The target is an archaeal thioredoxin family protein, possibly a single domain of it: MLAMFETSEKKELMGKIAKEKSLVLFYASWCPDCARFMPTFNSLASKTKVTLLKAVIDEDENPIWDDFKIGRVPTVVLFENGKEKGRVEEKGGSIDAAKLKRLL

The starting binder is a nanobody, numbered sequentially along its chain: QVQLVESGGGLVRPGGSLRLSCAASGSISSFIAMGWYRQAPGKQRELVARIISDGSTKYADSVKGRFTISRDNAKNAVYLQMNSLKPEDTAVYYCNARLSSYPGDQYWGQGTQVTVSS

Computed backbone of the complex, before any changes:
Amino acid sequence: MLAMFETSEKKELMGKIAKEKSLVLFYASWCPDCARFMPTFNSLASKTKVTLLKAVIDEDENPIWDDFKIGRVPTVVLFENGKEKGRVEEKGGSIDAAKLKRLL
Amino acid sequence: QVQLVESGGGLVRPGGSLRLSCAASGSISSFIAMGWYRQAPGKQRELVARIISDGSTKYADSVKGRFTISRDNAKNAVYLQMNSLKPEDTAVYYCNARLSSYPGDQYWGQGTQVTVSS
């Protein structure tokens, strides 16, 4: 099983989401809610054909925060043809699994 | 307003040890993450070690096995034990704390100098 693609670089992320329909987890390694959610996100690899990507945005100065309008972590966004089709943001410390399923 | 104060820096020979301390004005139990960063002259600030509220830790590859981060809620402090110090560890070391999952909701200390030289 191939390792899931992960990047902190805006250019790499934009290149991936332009090529194929992608579900992107935006997260930070300092984020406890992200750590708690990570197993759920990883498990989607066996449940969807949509490409799963991770954007690790530890640094506040990382342009991904502003350019993708990420206001808090974790945030999951679906992209198709380089365009955002929907997102699920953390609420109350967790990502709503039903909302995540409907996104796909 | 959170204030972070570092201490424990100094001059040490290669192979030596130092223990950095970071004292916080607010309760550290309310922070989701605390950590140590360092900045050498002419270089960008880099993460050294981080501990998050669940107790898990992360280290830069260059310090794994040599440095240990810990927290002590009773003393309201976070520590960095630095062993087997090398000249490349020379830097100003900064304490950092995060209060929430929002960007920008973080605080920095003023830094403490660590110099490793023969």
């Amino acid at each position: 099983m191939l390792a899931m693609f992960e990047t902190s670089e805006k250019k790499e992320l934009m290149g991936k989401i332009a090529k194929e329909k992608s579900l992107v987890l935006f997260y930070a390694s300092w984020c406890p809610d992200c750590a708690r959610f990570m197993p759920t996100f990883n498990s989607l690899a066996s449940k969807t054909k949509v490409t799963l990507l991770k954007a690790v945005i530890d640094e506040d100065e990382n342009p991904i925060w502003d350019d993708f309008k990420i206001g808090r972590v974790p945030t999951v966004v679906l992209f198709e043809n380089g365009k955002e089709k929907g997102r699920v943001e953390e609420k109350g410390g967790s990502i709503d699994a039903a909302k995540l399923k409907r996104l796909l | 307003q959170v204030q972070l104060v570092e201490s424990g820096g100094g001059l040490v020979r290669p192979g030596g040890s130092l223990r950095l301390s970071c004292a916080a004005s607010g309760s550290i139990s309310s922070f989701i993450a605390m950590g140590w960063y360092r900045q050498a002259p002419g270089k960008q600030r880099e993460l050294v070690a981080r501990i998050i509220s669940d107790g898990s830790t992360k280290y830069a590859d260059s310090v794994k096995g040599r440095f240990t981060i810990s927290r002590d809620n009773a003393k309201n402090a976070v520590y960095l034990q630095m062993n087997s110090l090398k000249p490349e560890d020379t830097a100003v070391y900064y304490c950092n704390a995060r209060l929430s999952s929002y960007p920008g909701d973080q605080y920095w200390g003023q830094g403490t100098q660590v110099t490793v030289s023969s």

Nothing here has been measured, and every structure and every effect on binding is a model's prediction.

Round 1 makes R98F/Y102E in the binder's CDR3, and predicted affinity falls sharply. In the starting design, R98 lies against the target's W30 and forms a salt bridge with its D60, while Y102 rests on the target's R72 and hydrogen-bonds to it. Phenylalanine cannot keep the salt bridge, a plausible cost that a glutamate near R72 may fail to repay. The variant has no reliable docked position, so its contacts are unknown, and the starting design remains the incumbent.

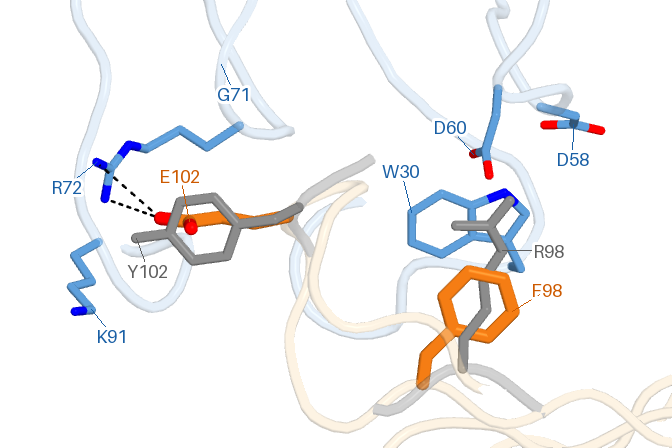
R98F/Y102E near the target's W30, D60 and R72, with old side chains in gray, new ones in orange and target residues in blue. These views use one predicted model apiece and draw its polar contacts as dashes; the description keeps to bonds found in a majority of the models.

Round 2 tries I52K/Y102F, which is expected to be a much weaker binder. I52, in CDR2, sits against the target's W30 and P32, a nonpolar surface that probably suits a charged lysine poorly. Phenylalanine keeps the ring at binder position 102 but drops the hydroxyl. The model cannot place this variant with confidence, and the two effects cannot be separated.

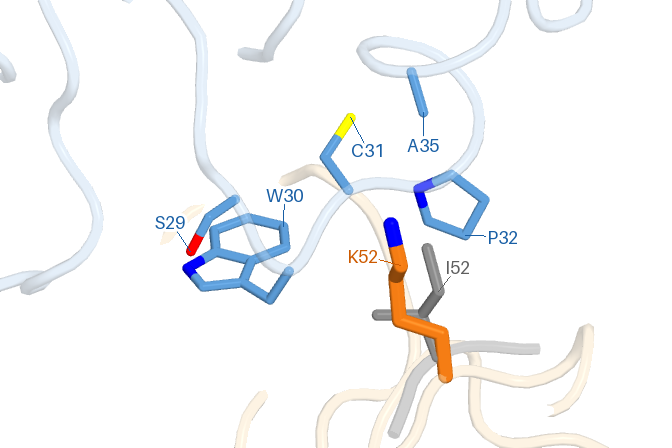
I52K beside the target's W30, C31 and P32.

In round 3, S100G/S101G/Y102T/P103E comes out far behind in the prediction. In this stretch of CDR3, S100 only grazes the target's W30, S101 makes a backbone hydrogen bond with its V73, and P103 leans on its W65. Exchanging the proline and adding glycines could loosen the loop, and the glutamate brings negative charge toward an acidic part of the target. No dependable complex emerges to test either idea.

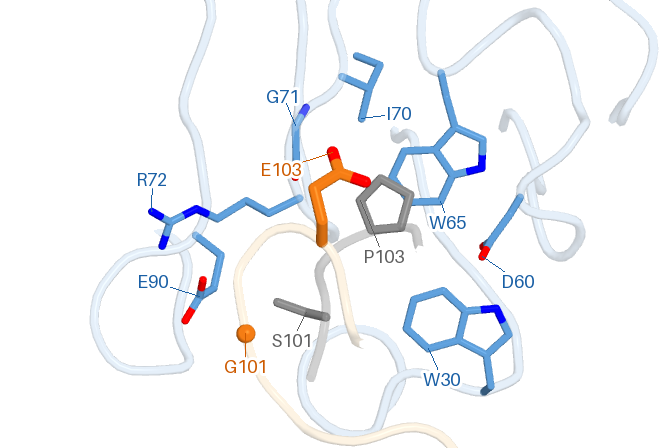
S101G and P103E, laid onto the incumbent's pose, with the target's D60, W65 and R72.

Round 4 makes the single mutation G104A, and predicted binding is reduced. The backbone of this CDR3 glycine hydrogen-bonds to the target's D60. Alanine adds only a methyl group, yet the binding mode becomes uncertain. The position may lack room for a side chain, or it may need a backbone conformation that only glycine adopts easily.

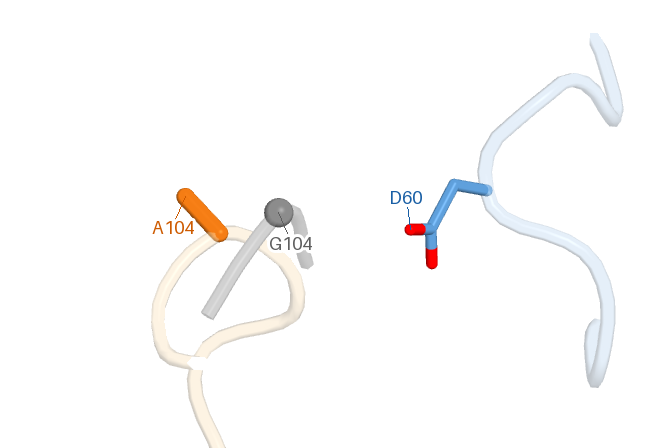
G104A next to the target's D60.

With R50E/S100G/Y102H/G104S in round 5, the modelled interaction gets much weaker. The incumbent's R50, in CDR2, hydrogen-bonds to the target's S29, lies against W30 and pairs with D58. Glutamate would turn that attraction to D58 into repulsion. The variant also gives up the binder's G104 and Y102, and without a settled pose no one mutation can be blamed.

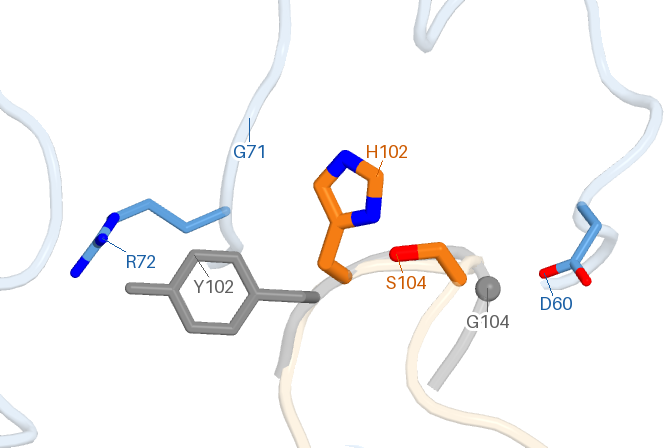
Y102H and G104S near the target's D60, G71 and R72.

Round 6 introduces R98Y/S100W and brings a large drop in predicted affinity. Both binder positions border the target's W30, where aromatic rings could in principle stack. Tyrosine, however, cannot replace the salt bridge from R98 to the target's D60, and tryptophan may be too large for a site where serine made only a glancing contact. The model finds no convincing arrangement for the complex.

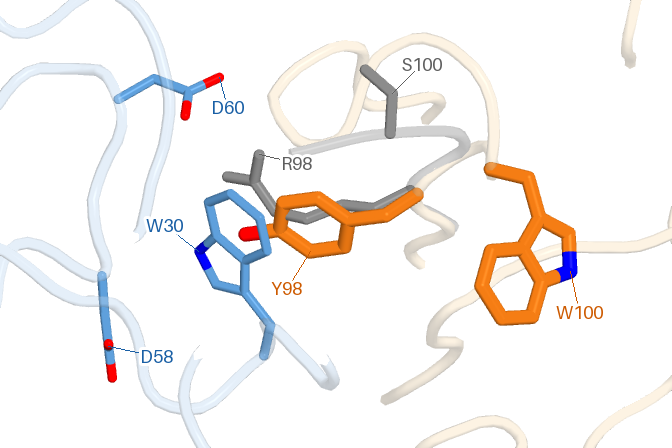
R98Y/S100W, laid onto the incumbent's pose, with the target's W30, D58 and D60.

Round 7, R98Y/S100F/Y102N/P103Y, also finishes far behind in the prediction. It removes the binder's charge opposite the target's D60, the ring against R72 and the proline against W65. The new aromatic side chains yield no trustworthy pose, which suggests that added bulk in CDR3 is a poor substitute for the contacts given up.

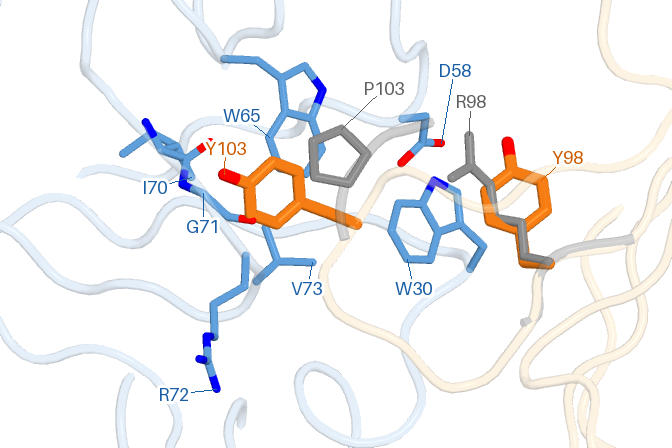
P103Y and R98Y, laid onto the incumbent's pose, with the target's W30, W65 and R72.

Round 8 tests Y102W/G104Q, and the result is expected to be a weaker binder. Tryptophan could still offer a ring face to the target's R72, but glutamine puts a long side chain where the binder's backbone meets the target's D60. The docking is uncertain. Since G104A alone was unfavorable, losing the glycine may be explanation enough.

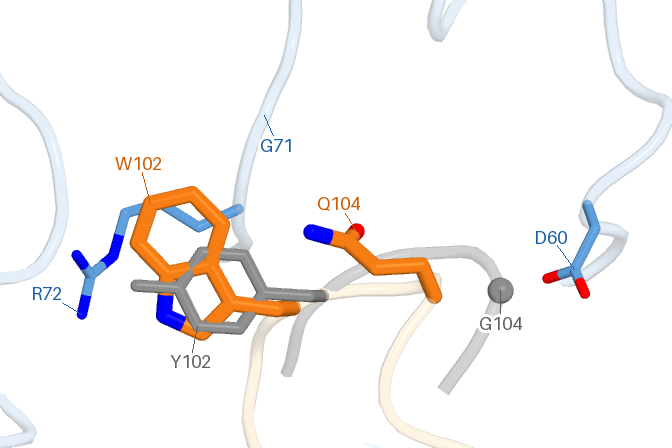
Y102W/G104Q beside the target's D60, G71 and R72.

In round 9, R98Y/G104Y reduces predicted binding severely. Both original residues hold the target's D60, R98 through its charge and G104 through its backbone. Changing them together probably undermines the grip on that aspartate from both sides, although the variant is too poorly placed to show it.

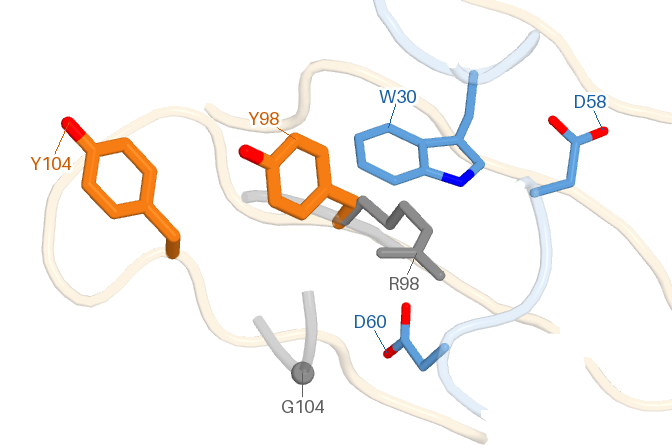
R98Y/G104Y, laid onto the incumbent's pose, with the target's W30, D58 and D60.

Round 10 combines A33V/R50Y/S101F/Y102W, and the modelled interaction weakens greatly. The binder's A33, in CDR1, and R50 both touch the target's W30, while S101 and Y102 meet its V73 and R72. The new side chains are bulky for these close quarters, so crowding is a reasonable guess. There is no credible pose to confirm it.

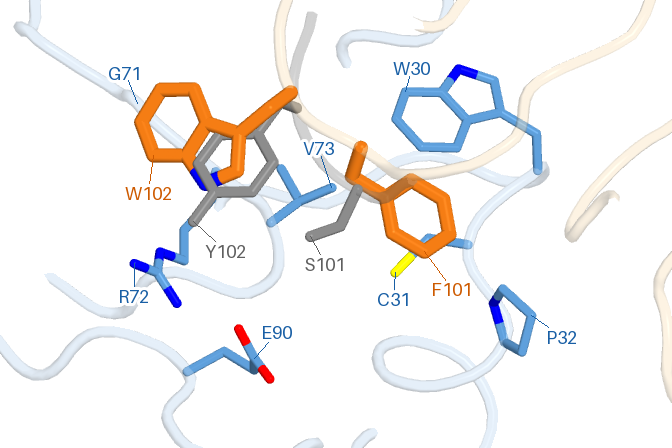
S101F and Y102W with the target's W30, R72, V73 and E90.

For I52L/S100T/Y102L/G104F in round 11, predicted affinity falls. Leucine preserves the nonpolar character of I52 against the target's W30 and P32, and threonine is a modest change from S100. The binder also loses its ring at the target's R72 and its glycine at D60. The glycine is again a suspect, but the complex is unresolved, and the starting design stays the incumbent.

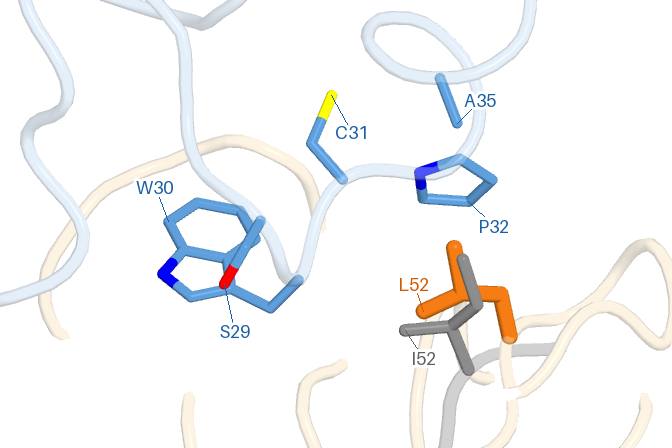
I52L beside the target's S29, W30 and P32.

Round 12 makes I32W/P103R, which comes out far ahead in the prediction and becomes the incumbent. In CDR1, I32 touched the target's W30 and P32, and tryptophan extends that contact to C31 and D33. In CDR3, P103 touched only the target's W65. Arginine keeps that contact, lies along D60, hydrogen-bonds to the backbones of D60 and G71, and forms a salt bridge with D66. A long, positively charged side chain seems well matched to a tryptophan flanked by acids, though the round does not isolate either mutation.

Elsewhere, the target's E59 gains a hydrogen bond from the binder's framework Y37 and a salt bridge from R50. The binder's S101 no longer nestles against the target's V73.

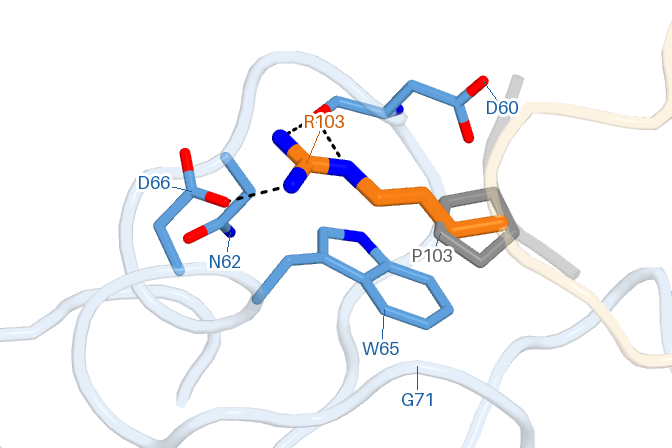
P103R among the target's D60, W65, D66 and G71.

Round 13 adds G104K to the new incumbent, and predicted binding is reduced. The backbone hydrogen bond to the target's D60 disappears, and the lysine finds no lasting partner despite the nearby negative charge. The binder's A33 also slips off the target's W30. As with alanine, the likely problem is having a side chain here at all, so G104 stays.

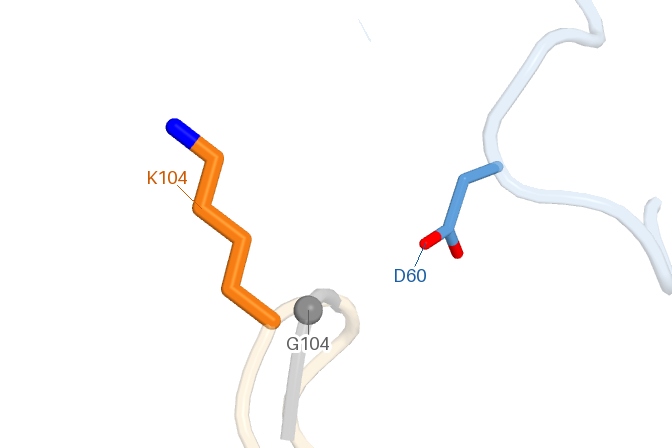
G104K next to the target's D60.

In round 14, W32M is expected to be a stronger binder, and it is carried forward. Methionine keeps the contacts with the target's W30 and P32 but lets go of C31 and D33. The binder also loses the contact from A33 to W30 and the salt bridge from R50 to the target's E59. These losses do not explain the gain. Perhaps a slimmer, flexible side chain fits this nonpolar patch more comfortably.

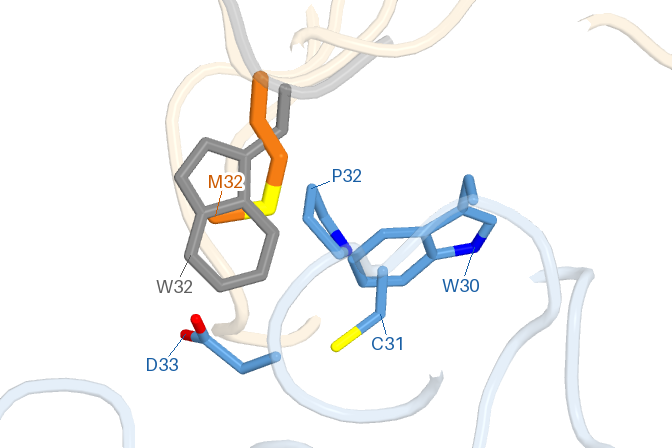
W32M against the target's W30, C31, P32 and D33.

Round 15 tries R50I, and predicted binding is essentially unchanged, so the incumbent stands. Isoleucine stays against the target's W30 but gives up the hydrogen bond to S29 and the salt bridge with D58. The binder's K58 loses its own salt bridge to that aspartate. In exchange, the binder's Y37 moves its hydrogen bond from the target's E59 to the backbone of D58, framework L47 settles against D58, and A33 returns to W30. The trade appears to be even, suggesting that these charge pairs are replaceable.

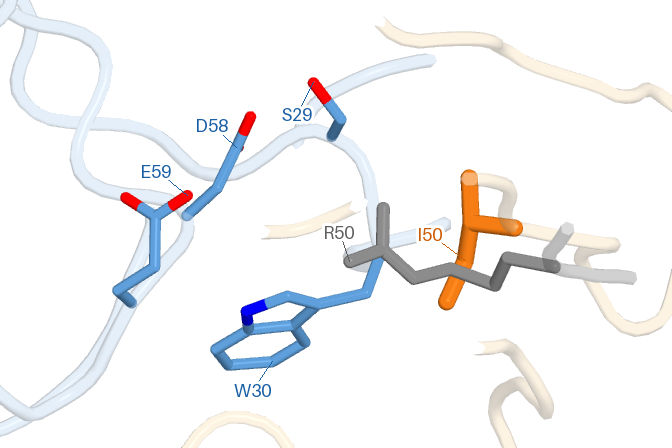
R50I near the target's S29, W30, D58 and E59.

With Q106S alone in round 16, the modelled interaction gets weaker, and the mutation is not kept. Q106, in CDR3, hydrogen-bonds to the target's D60, whereas the shorter serine hardly reaches it. Losing that bond is the likely cost in this setting.

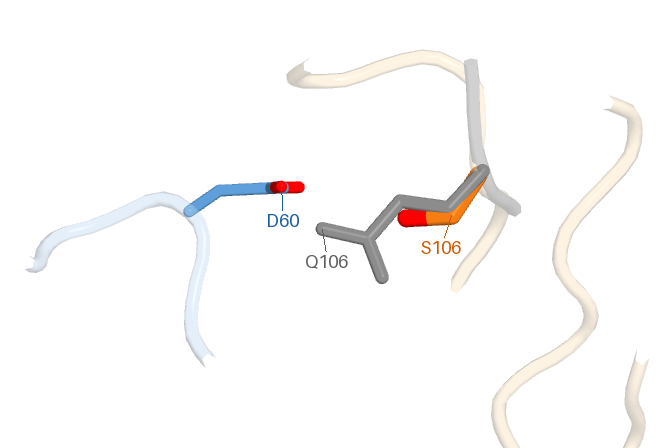
Q106S and the target's D60.

Round 17 combines M32I/R50I/Y102R/Q106S; predicted affinity rises, and the variant takes over as incumbent. The restored I32 covers the target's W30 and P32, as methionine did. I50 brings the same rearrangement around the target's D58 as in round 15, and S106 again only brushes D60. R102 lies against the target's R72 without the tyrosine's hydrogen bond, placing like charges close together.

Arginines can stack on one another, and added positive charge may suit this largely acidic site, but the contacts give no clear reason for the gain. R50I alone was neutral and Q106S alone unfavorable, which points to M32I, Y102R or an effect of the combination.

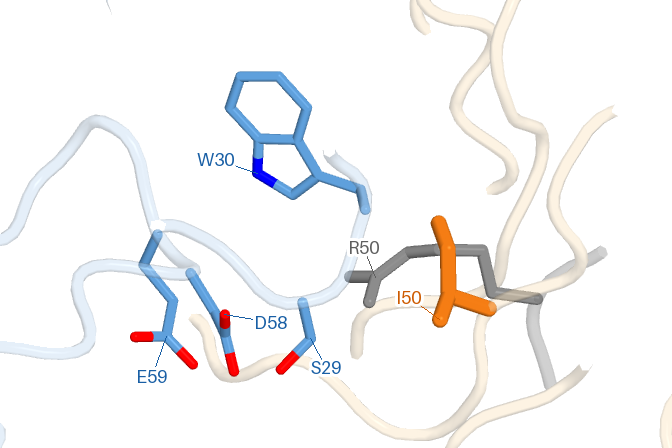
R50I with the target's S29, W30, D58 and E59.

Round 18 makes I50V/S101G, and predicted binding is improved, so both mutations are kept. Valine retains the contact with the target's W30 and adds one with S29. In the incumbent, the side chain of S101 hydrogen-bonds to the target's E90 and to the backbone of V73. Glycine gives these up but preserves the backbone-to-backbone bond with V73. A snugger fit at position 50 or a more relaxed CDR3 could account for the result, and the round cannot distinguish them.

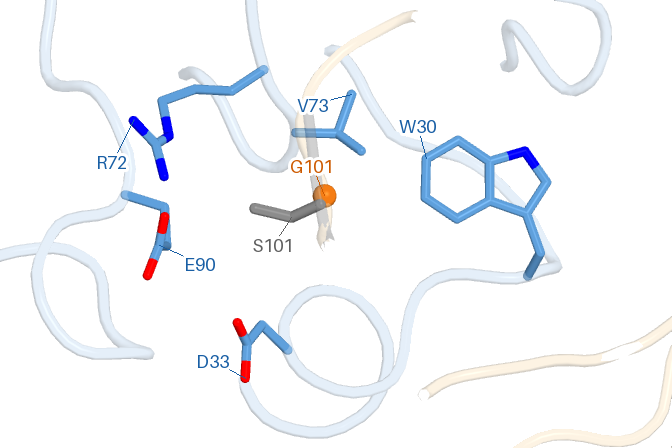
S101G near the target's R72, V73 and E90.

The best design overall is the one from round 18, which differs from the start by R50V/S101G/Y102R/P103R/Q106S. It has a confidently modelled interface and is expected to be a much stronger binder than the starting nanobody.

Its sequence is: QVQLVESGGGLVRPGGSLRLSCAASGSISSFIAMGWYRQAPGKQRELVAVIISDGSTKYADSVKGRFTISRDNAKNAVYLQMNSLKPEDTAVYYCNARLSGRRGDSYWGQGTQVTVSS

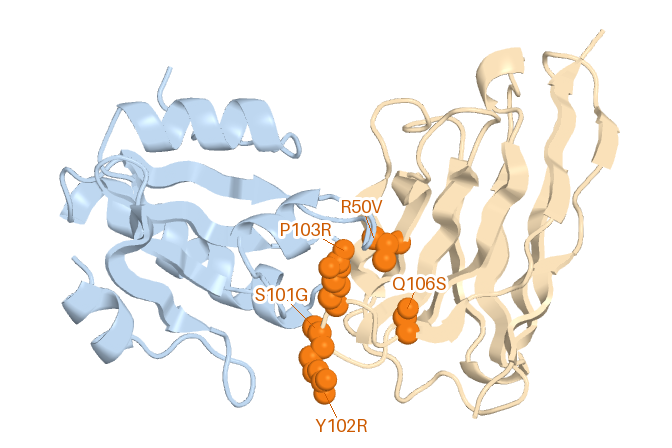
The whole final complex, with the target in pale blue, the binder in pale orange and the side chains that differ from the start as orange spheres.

The predictions favor a binder that surrounds the target's W30 and P32 with modest nonpolar side chains, here I32, A33, V50 and I52. Methionine also serves at binder position 32, where it is preferred to tryptophan, and position 50 does not need a charge.

Opposite the target's D60, W65 and D66, they favor arginines at binder positions 98 and 103 and glycine at 104. Every replacement of G104 lowers predicted binding, and the single mutations make this the firmest lesson. R103 arrives with the largest gain, and every variant lacking R98 falls far behind, although neither position is tested alone.

At binder position 101, the backbone bond to the target's V73 appears to matter more than a side chain. Position 102 accepts tyrosine or arginine against the target's R72. Glutamine at 106 is preferred to serine when compared directly, even though the best design carries serine. The framework contributes too, with the binder's Y37 and L47 meeting the target's D58 and E59, and its R45 pairing with E61.

The changes to avoid are any side chain at binder position 104 and, on the weaker evidence of combined mutations, an aromatic in place of R98, lysine at 52, new acidic residues, and bulky rings at 100 or 101.